# Fitting an antibody to a KTSC domain

How does an antibody grip a surface that is greasy, polar and charged all at once? That was the problem posed by this site on a KTSC domain-containing protein from Bacteroidota. Aromatic rings gain from being hidden from water, but burying their polar neighbours has a cost unless the binder supplies new partners.

The target sequence was: MIQMRRKRLTNKNKIYTPGSETTISLNYSPVSEVLEVEFTGGKIYHYLHVRPEVWEDYKTEVRMGGSSGAFVNARIKPFYDPVRLE

The starting antibody Fv was: VH: QVQLVQSGAEVKKPGASVKVSCKASGYGSLTENMNWVRQAPRQGLEWMGMIQPYEGLRRYAQKFKDRVTMTRDTSTSTVYMELSSLRSEDTAVYYCARDSPVTRESWAIVYWGQGTLVTVSS VL: DIVMTQTPLSLSVTPGQPASISCRSSESLVSAGGGTYLYWYLHKPGQPPQLLIYLVSNRFSGVPDRFSGSGSGTDFTLKISRVEAEDVGVYYCMQTATGRNTFGGGTKVEIK

Predicted structure:
Amino acid sequence: MIQMRRKRLTNKNKIYTPGSETTISLNYSPVSEVLEVEFTGGKIYHYLHVRPEVWEDYKTEVRMGGSSGAFVNARIKPFYDPVRLE
Amino acid sequence: QVQLVQSGAEVKKPGASVKVSCKASGYGSLTENMNWVRQAPRQGLEWMGMIQPYEGLRRYAQKFKDRVTMTRDTSTSTVYMELSSLRSEDTAVYYCARDSPVTRESWAIVYWGQGTLVTVSS
Amino acid sequence: DIVMTQTPLSLSVTPGQPASISCRSSESLVSAGGGTYLYWYLHKPGQPPQLLIYLVSNRFSGVPDRFSGSGSGTDFTLKISRVEAEDVGVYYCMQTATGRNTFGGGTKVEIK
């Protein structure tokens, strides 16, 4: 029997975060409302039901020189349960 | 500096509701969550829930999820905690407590309000 | 919700002597991305709680170096190398690993 498995999002919206001690890359699917976070150490998680406005805020924070780790630790992890990719 | 000023003490009857306010002064941040914590007489600290003031996202402790509502008014930098169907066991000091950065990428609860005594008696 | 169990419930300590407080969680406090979300607070009489230790072992600004935290996974310890009169109060561990935070039951520290 083949189970449905979560796949990495396509690279259309992917952002690398080389200045972060916490994250390697961020990605988002506006259609499915899924935030994908690749953490240092190589683990990749999906956070479900993340509204596009939150993704726009995350992108803005990172592009303006803010901390990706601070954002994920304060605005994502406390409010969204992670789903690990298999 | 961040300061948290809570509304004054309240006396309520069983079955009523109470709404406690917490006003923040000082600059705000996209990432600062407001927590509510209570302490009943001779008891420990008990986390009730939190609200993200900027977006209004909420998360409640399972014990309180059916009776607590947390709201915010961004124009006045004020958050509210409403606890309904009050019982004598809800007599406690209620604190608001704000997350704050402790490193560039880490947060902790650092700033606490002065506490609000809510007494539930018949 | 994660249950946090502290021992002992109270300590009576001669000034200058060490104190050790244990905290055990019902589940691992390691979150997605690898952080361990364990904190220690002190609630002194007549004051709001104050942060002592964040992320297991890091002293918050202004906290004396006689306070140290350690542990991993589900088992954590706060040590006070030499207890002073100003250290009187109730100590709490607290976790934020799941977004539904929980405090330990508290450990009261008194001076003999």
């Amino acid at each position: 029997m083949i189970q449905m498995r979560r796949k990495r999002l396509t690279n259309k919206n992917k952002i690398y975060t080389p200045g972060s001690e916490t994250t390697i890359s961020l990605n988002y699917s506006p259609v499915s409302e899924v935030l994908e976070v690749e953490f240092t150490g190589g683990k990749i998680y999906h956070y479900l039901h993340v509204r596009p406005e939150v993704w726009e805020d995350y992108k803005t924070e990172v592009r303006m020189g803010g901390s990706s780790g601070a954002f994920v630790n304060a605005r994502i992890k406390p409010f969204y349960d992670p789903v690990r990719l298999e | 500096q961040v300061q948290l000023v809570q509304s004054g003490a309240e006396v309520k009857k069983p079955g009523a509701s109470v709404k406690v306010s917490c006003k923040a002064s000082g600059y705000g941040s996209l990432t600062e969550n407001m927590n509510w914590v209570r302490q009943a007489p001779r008891q420990g600290l008990e986390w009730m829930g939190m609200i993200q003031p900027y977006e209004g996202l909420r998360r409640y402790a399972q014990k309180f999820k059916d009776r607590v509502t947390m709201t915010r008014d961004t124009s006045t930098s004020t958050v509210y905690m409403e606890l309904s169907s009050l019982r004598s066991e809800d007599t406690a000091v209620y604190y608001c407590a704000r997350d704050s950065p402790v490193t560039r990428e880490s947060w902790a609860i650092v700033y606490w309000g002065q506490g609000t005594l809510v007494t539930v008696s018949s | 919700d994660i249950v946090m169990t502290q021992t002992p419930l109270s300590l009576s300590v001669t000034p200058g002597q060490p104190a050790s407080i244990s905290c055990r969680s019902s589940e691992s406090l390691v979150s997605a991305g690898g952080g361990t979300y364990l904190y220690w607070y002190l609630h002194k009489p007549g004051q709001p709680p104050q942060l002592l230790i964040y992320l297991v072992s890091n002293r918050f600004s202004g906290v004396p170096d006689r306070f140290s935290g350690s542990g991993s996974g589900t088992d954590f310890t706060l040590k006070i190398s030499r207890v002073e009169a100003e250290d009187v109060g109730v100590y709490y561990c607290m976790q934020t690993a799941t977004g539904r935070n929980t405090f330990g039951g508290g450990t009261k520290v008194e001076i003999k």

Every structure and binding outcome here was computed rather than measured. Numbering runs sequentially along each chain, not by an antibody scheme. Binder residues are marked VH or VL, and unmarked residues belong to the target. Each variant was built on, and compared with, the best design so far, which we'll call the baseline.

## 1. VH p.Leu57Tyr

We began with VH p.Leu57Tyr, which diminished predicted binding to the target. In the baseline, this CDR-H2 leucine rested against the target's Phe79 and Tyr80. Another ring might seem a natural partner for that aromatic pair, but the tyrosine could not be placed reliably. Perhaps it was too long and rigid for the space. The leucine stayed.

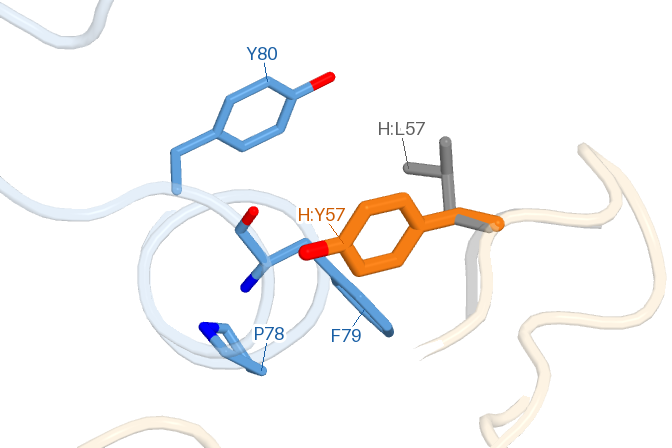
VH p.Leu57Tyr is laid onto the earlier design's pose, with the old side chain in gray, the new one in orange, and target Pro78, Phe79 and Tyr80 in blue. The close-ups each come from a single predicted structure, whose polar contacts are dashed; the discussion ignores those that don't recur across predictions.

## 2. VL p.Gly33Tyr

The likely effect of VL p.Gly33Tyr was weaker binding in the model. This CDR-L1 glycine only grazed the target's Phe39 and Lys77, and with tyrosine the geometry became uncertain. A residue with little contact may still matter: glycine fits tight spaces and allows backbone angles that other residues resist. It was kept.

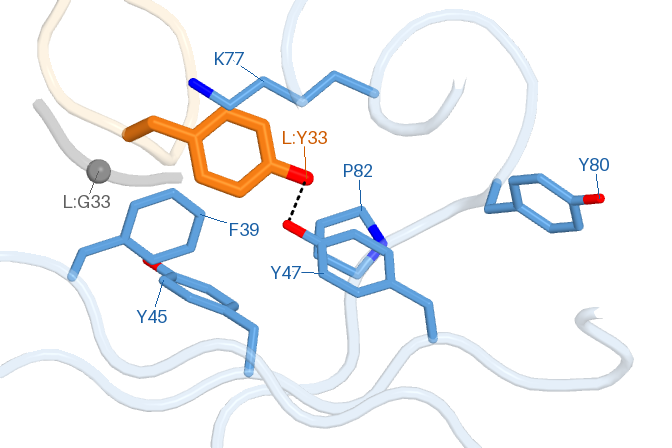
VL p.Gly33Tyr is shown with target residues including Phe39, Tyr45 and Lys77.

## 3. VH p.Glu105Tyr

For the VH p.Glu105Tyr variant, expected binding was weaker than the baseline's. The CDR-H3 glutamate had hydrogen-bonded to the target's Ser20, Thr22 and Ser67, and to the backbone of Glu21 and Thr22. It also lay against Gly69, while its own backbone bonded to Asn73.

Tyrosine yielded no trustworthy arrangement and was dropped. A carboxylate can accept hydrogen bonds from several directions, which a bulky phenol probably could not reproduce.

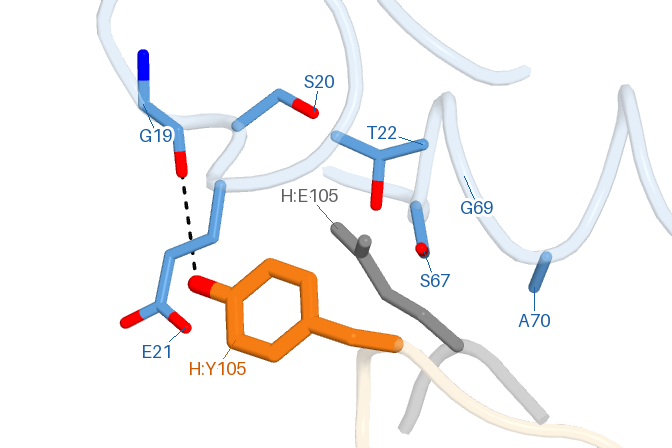
VH p.Glu105Tyr appears with target residues including Ser20, Glu21, Thr22 and Ser67.

## 4. VH p.Glu105Lys

Next, VH p.Glu105Lys was examined, and computed binding was diminished by it. The glutamate's network gave way to a lysine whose position was unresolved. Lysine is long and charged too, but its tip donates hydrogen bonds, whereas the target's hydroxyls and backbone amides here appeared to be arranged around an acceptor. The baseline stood.

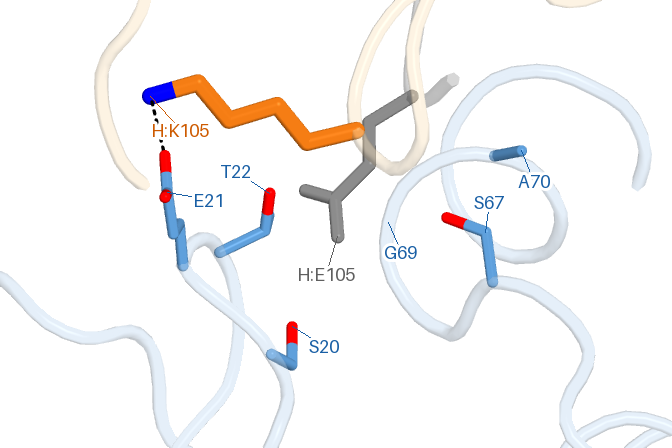
VH p.Glu105Lys is drawn with target Ser20, Glu21, Thr22, Ser67, Gly69 and Ala70.

## 5. VL p.Gly99Ala

The predicted effect of VL p.Gly99Ala was that binding got weaker. In CDR-L3, the glycine had made only glancing contact with the target's Pro78. Adding just a methyl group left the model unsure of the fit. Crowding or backbone strain could have been responsible, though the contacts did not settle the matter. Glycine remained.

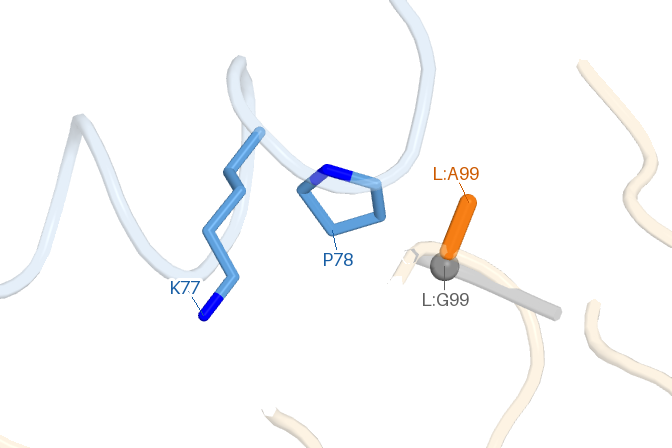
VL p.Gly99Ala is shown beside target Lys77 and Pro78.

## 6. VH p.Glu55Asp

With VH p.Glu55Asp, binding was expected to be stronger than the baseline's. The CDR-H2 glutamate had leaned on the target's Arg75 and formed a salt bridge with it, but it also sat near the negative charge of the target's Asp57.

Aspartate, one methylene shorter, gave up the packing, kept the salt bridge and no longer came close to that like charge. Relief of repulsion was a plausible explanation. This variant became the baseline.

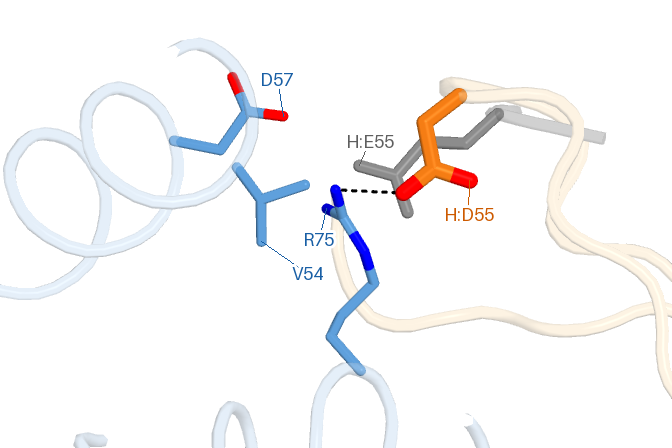
VH p.Glu55Asp appears with target Val54, Asp57 and Arg75.

## 7. VH p.Leu57Gly

When VH p.Leu57Gly was examined, modelled binding fell. Where leucine had covered the target's Phe79 and Tyr80, glycine scarcely reached Phe79. New packing between VH Thr31 and the target's Ala70 evidently did not compensate, and the leucine was retained. Together with the tyrosine result, this suggested a need for hydrophobic bulk of a particular size and shape.

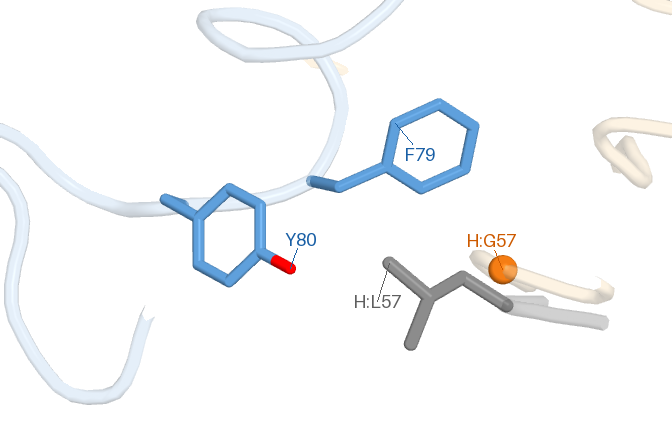
VH p.Leu57Gly is drawn with target Phe79 and Tyr80.

## 8. VH p.Arg58Thr + VL p.Ala32Pro

The computed effect of VH p.Arg58Thr + VL p.Ala32Pro was stronger binding. At the CDR-H2 position, arginine and threonine alike just brushed the target's Phe79. In CDR-L1, proline preserved alanine's packing against Tyr45 and Pro82 and its backbone hydrogen bond to Lys77, and it also reached Phe39. Elsewhere, VH Arg104 lost its backbone bond to Ser67, and VH Glu105 lost its contacts with Glu21.

Proline can lie snugly against aromatic rings and stiffen a loop, but neither substitution was tested alone, so neither could take the credit. Both were carried forward.

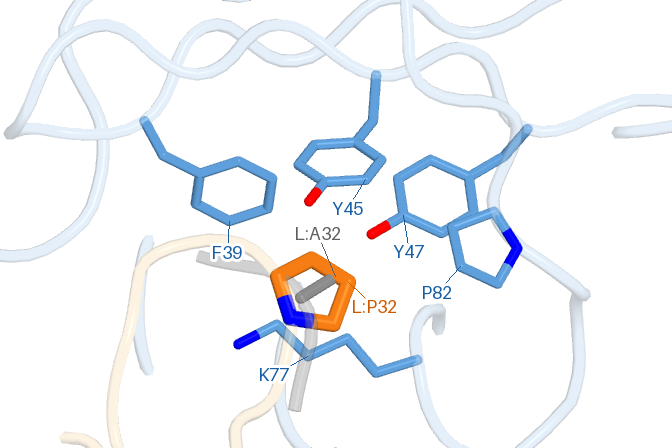
VL p.Ala32Pro is shown with target Phe39, Tyr45, Tyr47, Lys77 and Pro82.

## 9. VH p.Glu105Met

For VH p.Glu105Met, predicted binding was far weaker than the baseline's. The glutamate had still been hydrogen-bonding to the target's Ser20, Thr22 and Ser67, while methionine found no well-defined placement. It has similar reach but is uncharged and a poor acceptor. As with tyrosine and lysine, the missing carboxylate was the likely cause, and glutamate stayed.

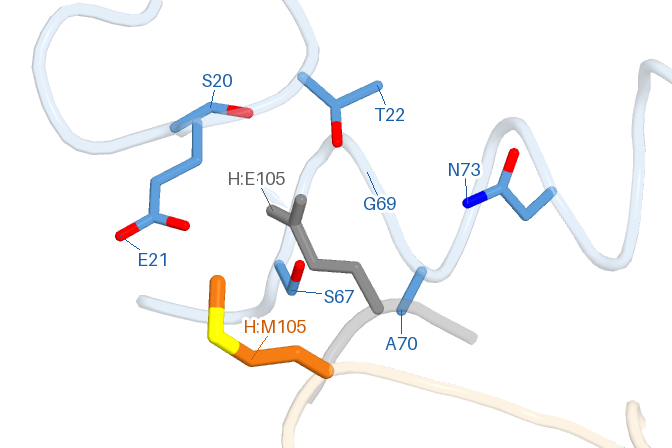
VH p.Glu105Met is laid onto the earlier design's pose, with target residues including Ser20, Thr22, Ser67 and Asn73.

## 10. VH p.Thr58Met

Here VH p.Thr58Met was examined, and it reduced predicted binding. Like threonine, methionine hardly touched the target's Phe79, so the contact changes lay elsewhere. The backbones of VH Leu30 and VH Arg104 gained hydrogen bonds to Arg75 and Ser67, respectively, and VH Glu105 settled against Ser20. Meanwhile, VH Arg59 lost its bond to the backbone of Phe79, as did VH Trp107 with Ala70. That mixed exchange offered no clear explanation. Threonine was kept.

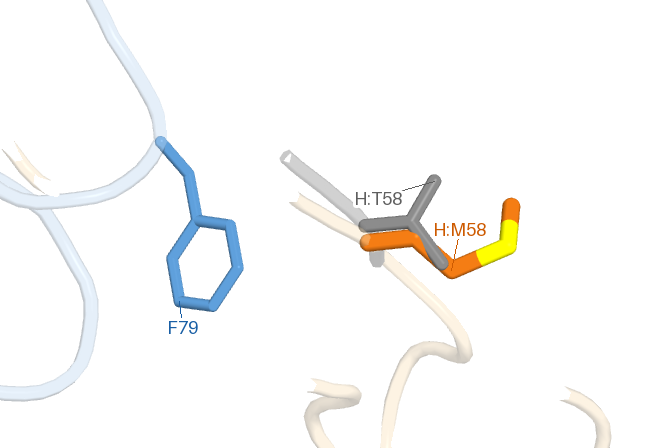
VH p.Thr58Met appears beside target Phe79.

## 11. VH p.Gln52Tyr + VL p.Pro32Trp

The expected effect of VH p.Gln52Tyr + VL p.Pro32Trp was that binding got much weaker. In CDR-H2, tyrosine lay against the target's Arg75 and Phe79, as glutamine had. In CDR-L1, tryptophan kept Tyr45 but traded Phe39 and Pro82 for Lys43 and Arg84, and the backbone bond to Lys77 disappeared. Hydrogen bonds were also lost from VH Glu105 to Ser20, and from VH Asn33 and VH Trp107 to the target's backbone.

The large indole may have nudged the whole interface out of register, although the tyrosine could have contributed. Neither was adopted.

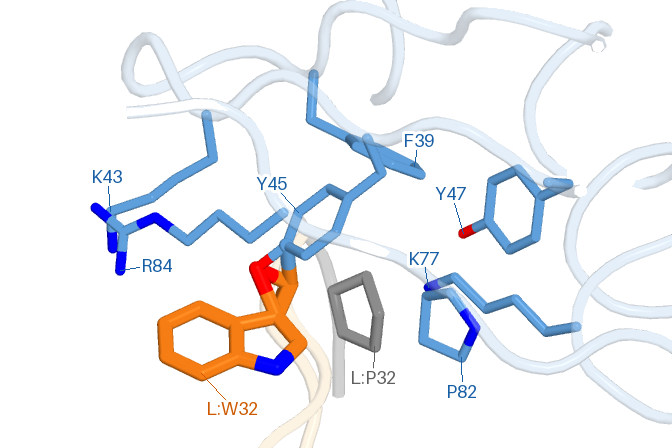
VL p.Pro32Trp is drawn with target residues including Phe39, Lys43, Tyr45, Pro82 and Arg84.

## 12. VH p.Leu30Trp

For the VH p.Leu30Trp variant, modelled binding was stronger than the baseline's. The CDR-H1 leucine had only skimmed the target's Glu61 and Arg75, and tryptophan made no consistent contact with the target at all. VH Glu105 gained packing against Ala70 but lost its bond to Ser20, and VH Trp107 lost its bond to the Ala70 backbone.

These contacts did not explain the improvement, and an effect on loop shape was only a possibility. The tryptophan joined the baseline.

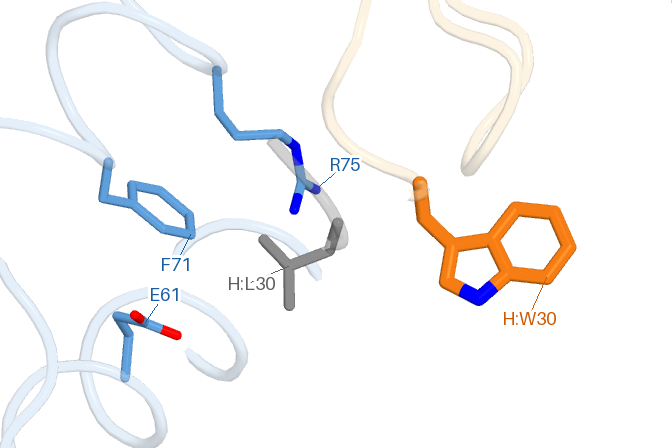
VH p.Leu30Trp is shown with target Glu61, Phe71 and Arg75.

## 13. VH p.Ser100Asp

Then VH p.Ser100Asp was examined, and predicted binding was greatly diminished. This CDR-H3 serine had no lasting contact with the target, and the aspartate could not be located with confidence, so the contacts told us little. A new charge might have disturbed the loop that presented VH Glu105 and VH Trp107. Serine stayed.

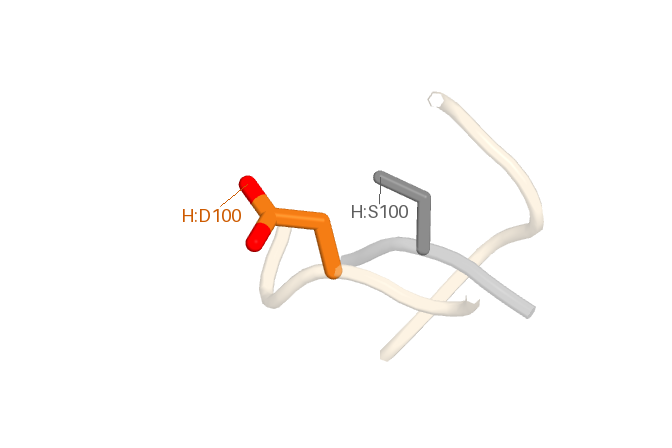
VH p.Ser100Asp is shown with no target residue near enough to be drawn.

## 14. VH p.Asn33Tyr

The modelled effect of VH p.Asn33Tyr was far weaker binding. The CDR-H1 asparagine had nestled against the target's Phe79, and in earlier baselines it had also hydrogen-bonded to the backbone of Ala74. No dependable geometry emerged for tyrosine, whose ring probably needed more room than this spot offered. The baseline was unchanged.

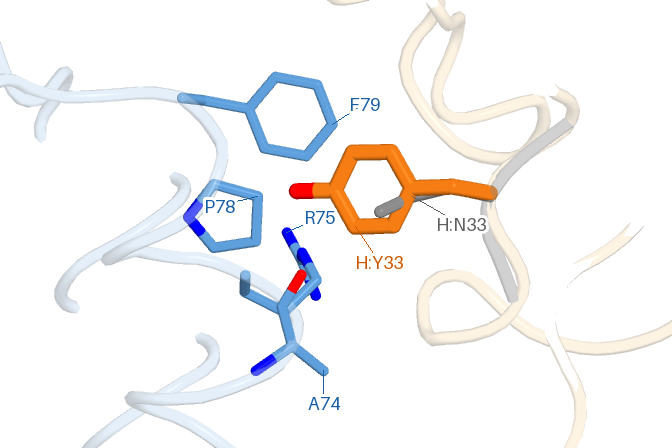
VH p.Asn33Tyr is laid onto the earlier design's pose, with target Ala74, Arg75, Pro78 and Phe79.

## 15. VL p.Gly33Val

With VL p.Gly33Val, expected binding fell far below the baseline's. Glycine had lightly touched the target's Phe39, while valine's placement was in doubt. Both a large ring and a compact branched side chain had now fared worse here, suggesting that the turn after VL Pro32 depended on glycine's small size or backbone freedom. Glycine was retained.

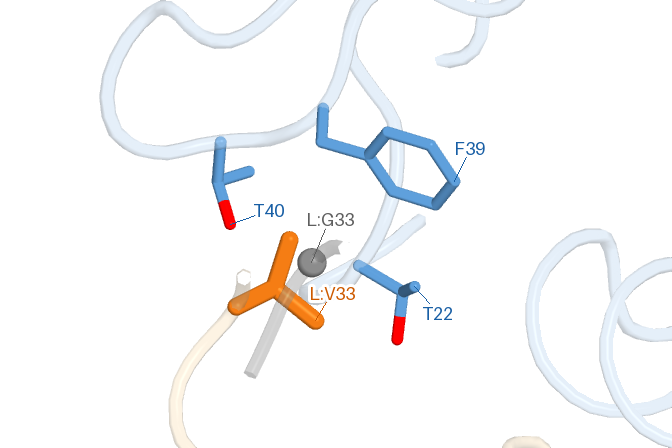
VL p.Gly33Val appears with target Thr22, Phe39 and Thr40.

## 16. VH p.Trp107Phe

Here VH p.Trp107Phe was examined, and computed binding was enhanced by it. The CDR-H3 tryptophan had rested on Ala70 and Ala74 in a target helix. Phenylalanine kept those contacts and added packing against Asn73, while VH Glu105 lost its contact with Ala70.

The indole's hydrogen bond to the Ala70 backbone was already absent from the baseline, so the smaller ring may have fitted the helix better at little cost. The substitution was kept.

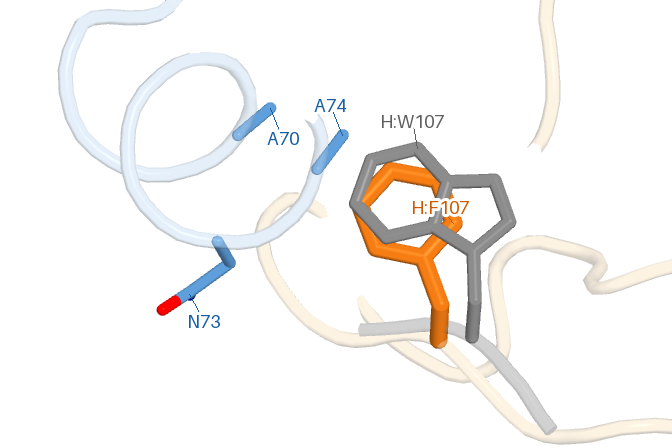
VH p.Trp107Phe is drawn with target Ala70, Asn73 and Ala74.

## What this target wanted from a binder

The best design overall combined VH p.Leu30Trp + VH p.Glu55Asp + VH p.Arg58Thr + VH p.Trp107Phe + VL p.Ala32Pro. It was predicted to bind far better than the start, with a confidently modelled interface.

Its sequence was: VH: QVQLVQSGAEVKKPGASVKVSCKASGYGSWTENMNWVRQAPRQGLEWMGMIQPYDGLTRYAQKFKDRVTMTRDTSTSTVYMELSSLRSEDTAVYYCARDSPVTRESFAIVYWGQGTLVTVSS VL: DIVMTQTPLSLSVTPGQPASISCRSSESLVSPGGGTYLYWYLHKPGQPPQLLIYLVSNRFSGVPDRFSGSGSGTDFTLKISRVEAEDVGVYYCMQTATGRNTFGGGTKVEIK

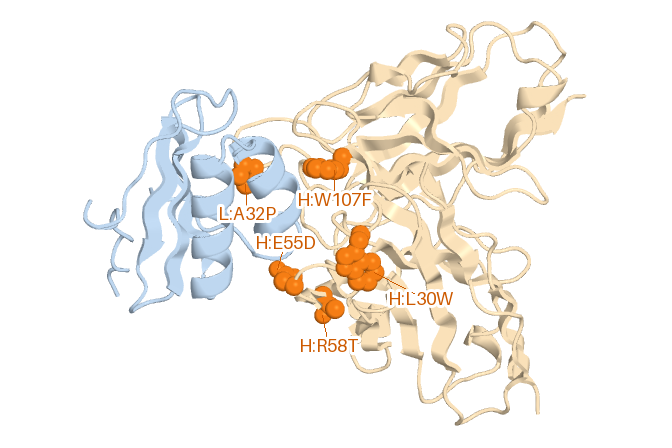
The whole final complex is shown with the target in pale blue, the binder in pale orange, and side chains that differ from the start as orange spheres.

For the nonpolar surfaces, the predictions favored close-fitting side chains of moderate size. VH Met50 and VH Leu57 covered the target's Pro78 to Tyr80 loop, with VH Asn33 and VH Gln52 also against Phe79. VH Phe107 lay on the helix, and VL Pro32 met Phe39, Tyr45 and Pro82.

For the polar groups, they favored glutamate at VH 105, bonding to Thr22 and Ser67, and a short acid at VH 55, pairing with Arg75 while clearing Asp57. The salt bridge from VH Arg59 to Asp81 and the hydrogen bonds from VL Ser31 and VL Tyr37 to Lys77 also featured, though those positions were never varied.

The predictions disfavored losing the VH 105 carboxylate, stripping away the VH 57 side chain, and putting tyrosine at VH 33 or VH 57. They also argued for preserving VL Gly33, VL Gly99 and VH Ser100, small residues that had little or no contact with the target yet tolerated none of the replacements tried.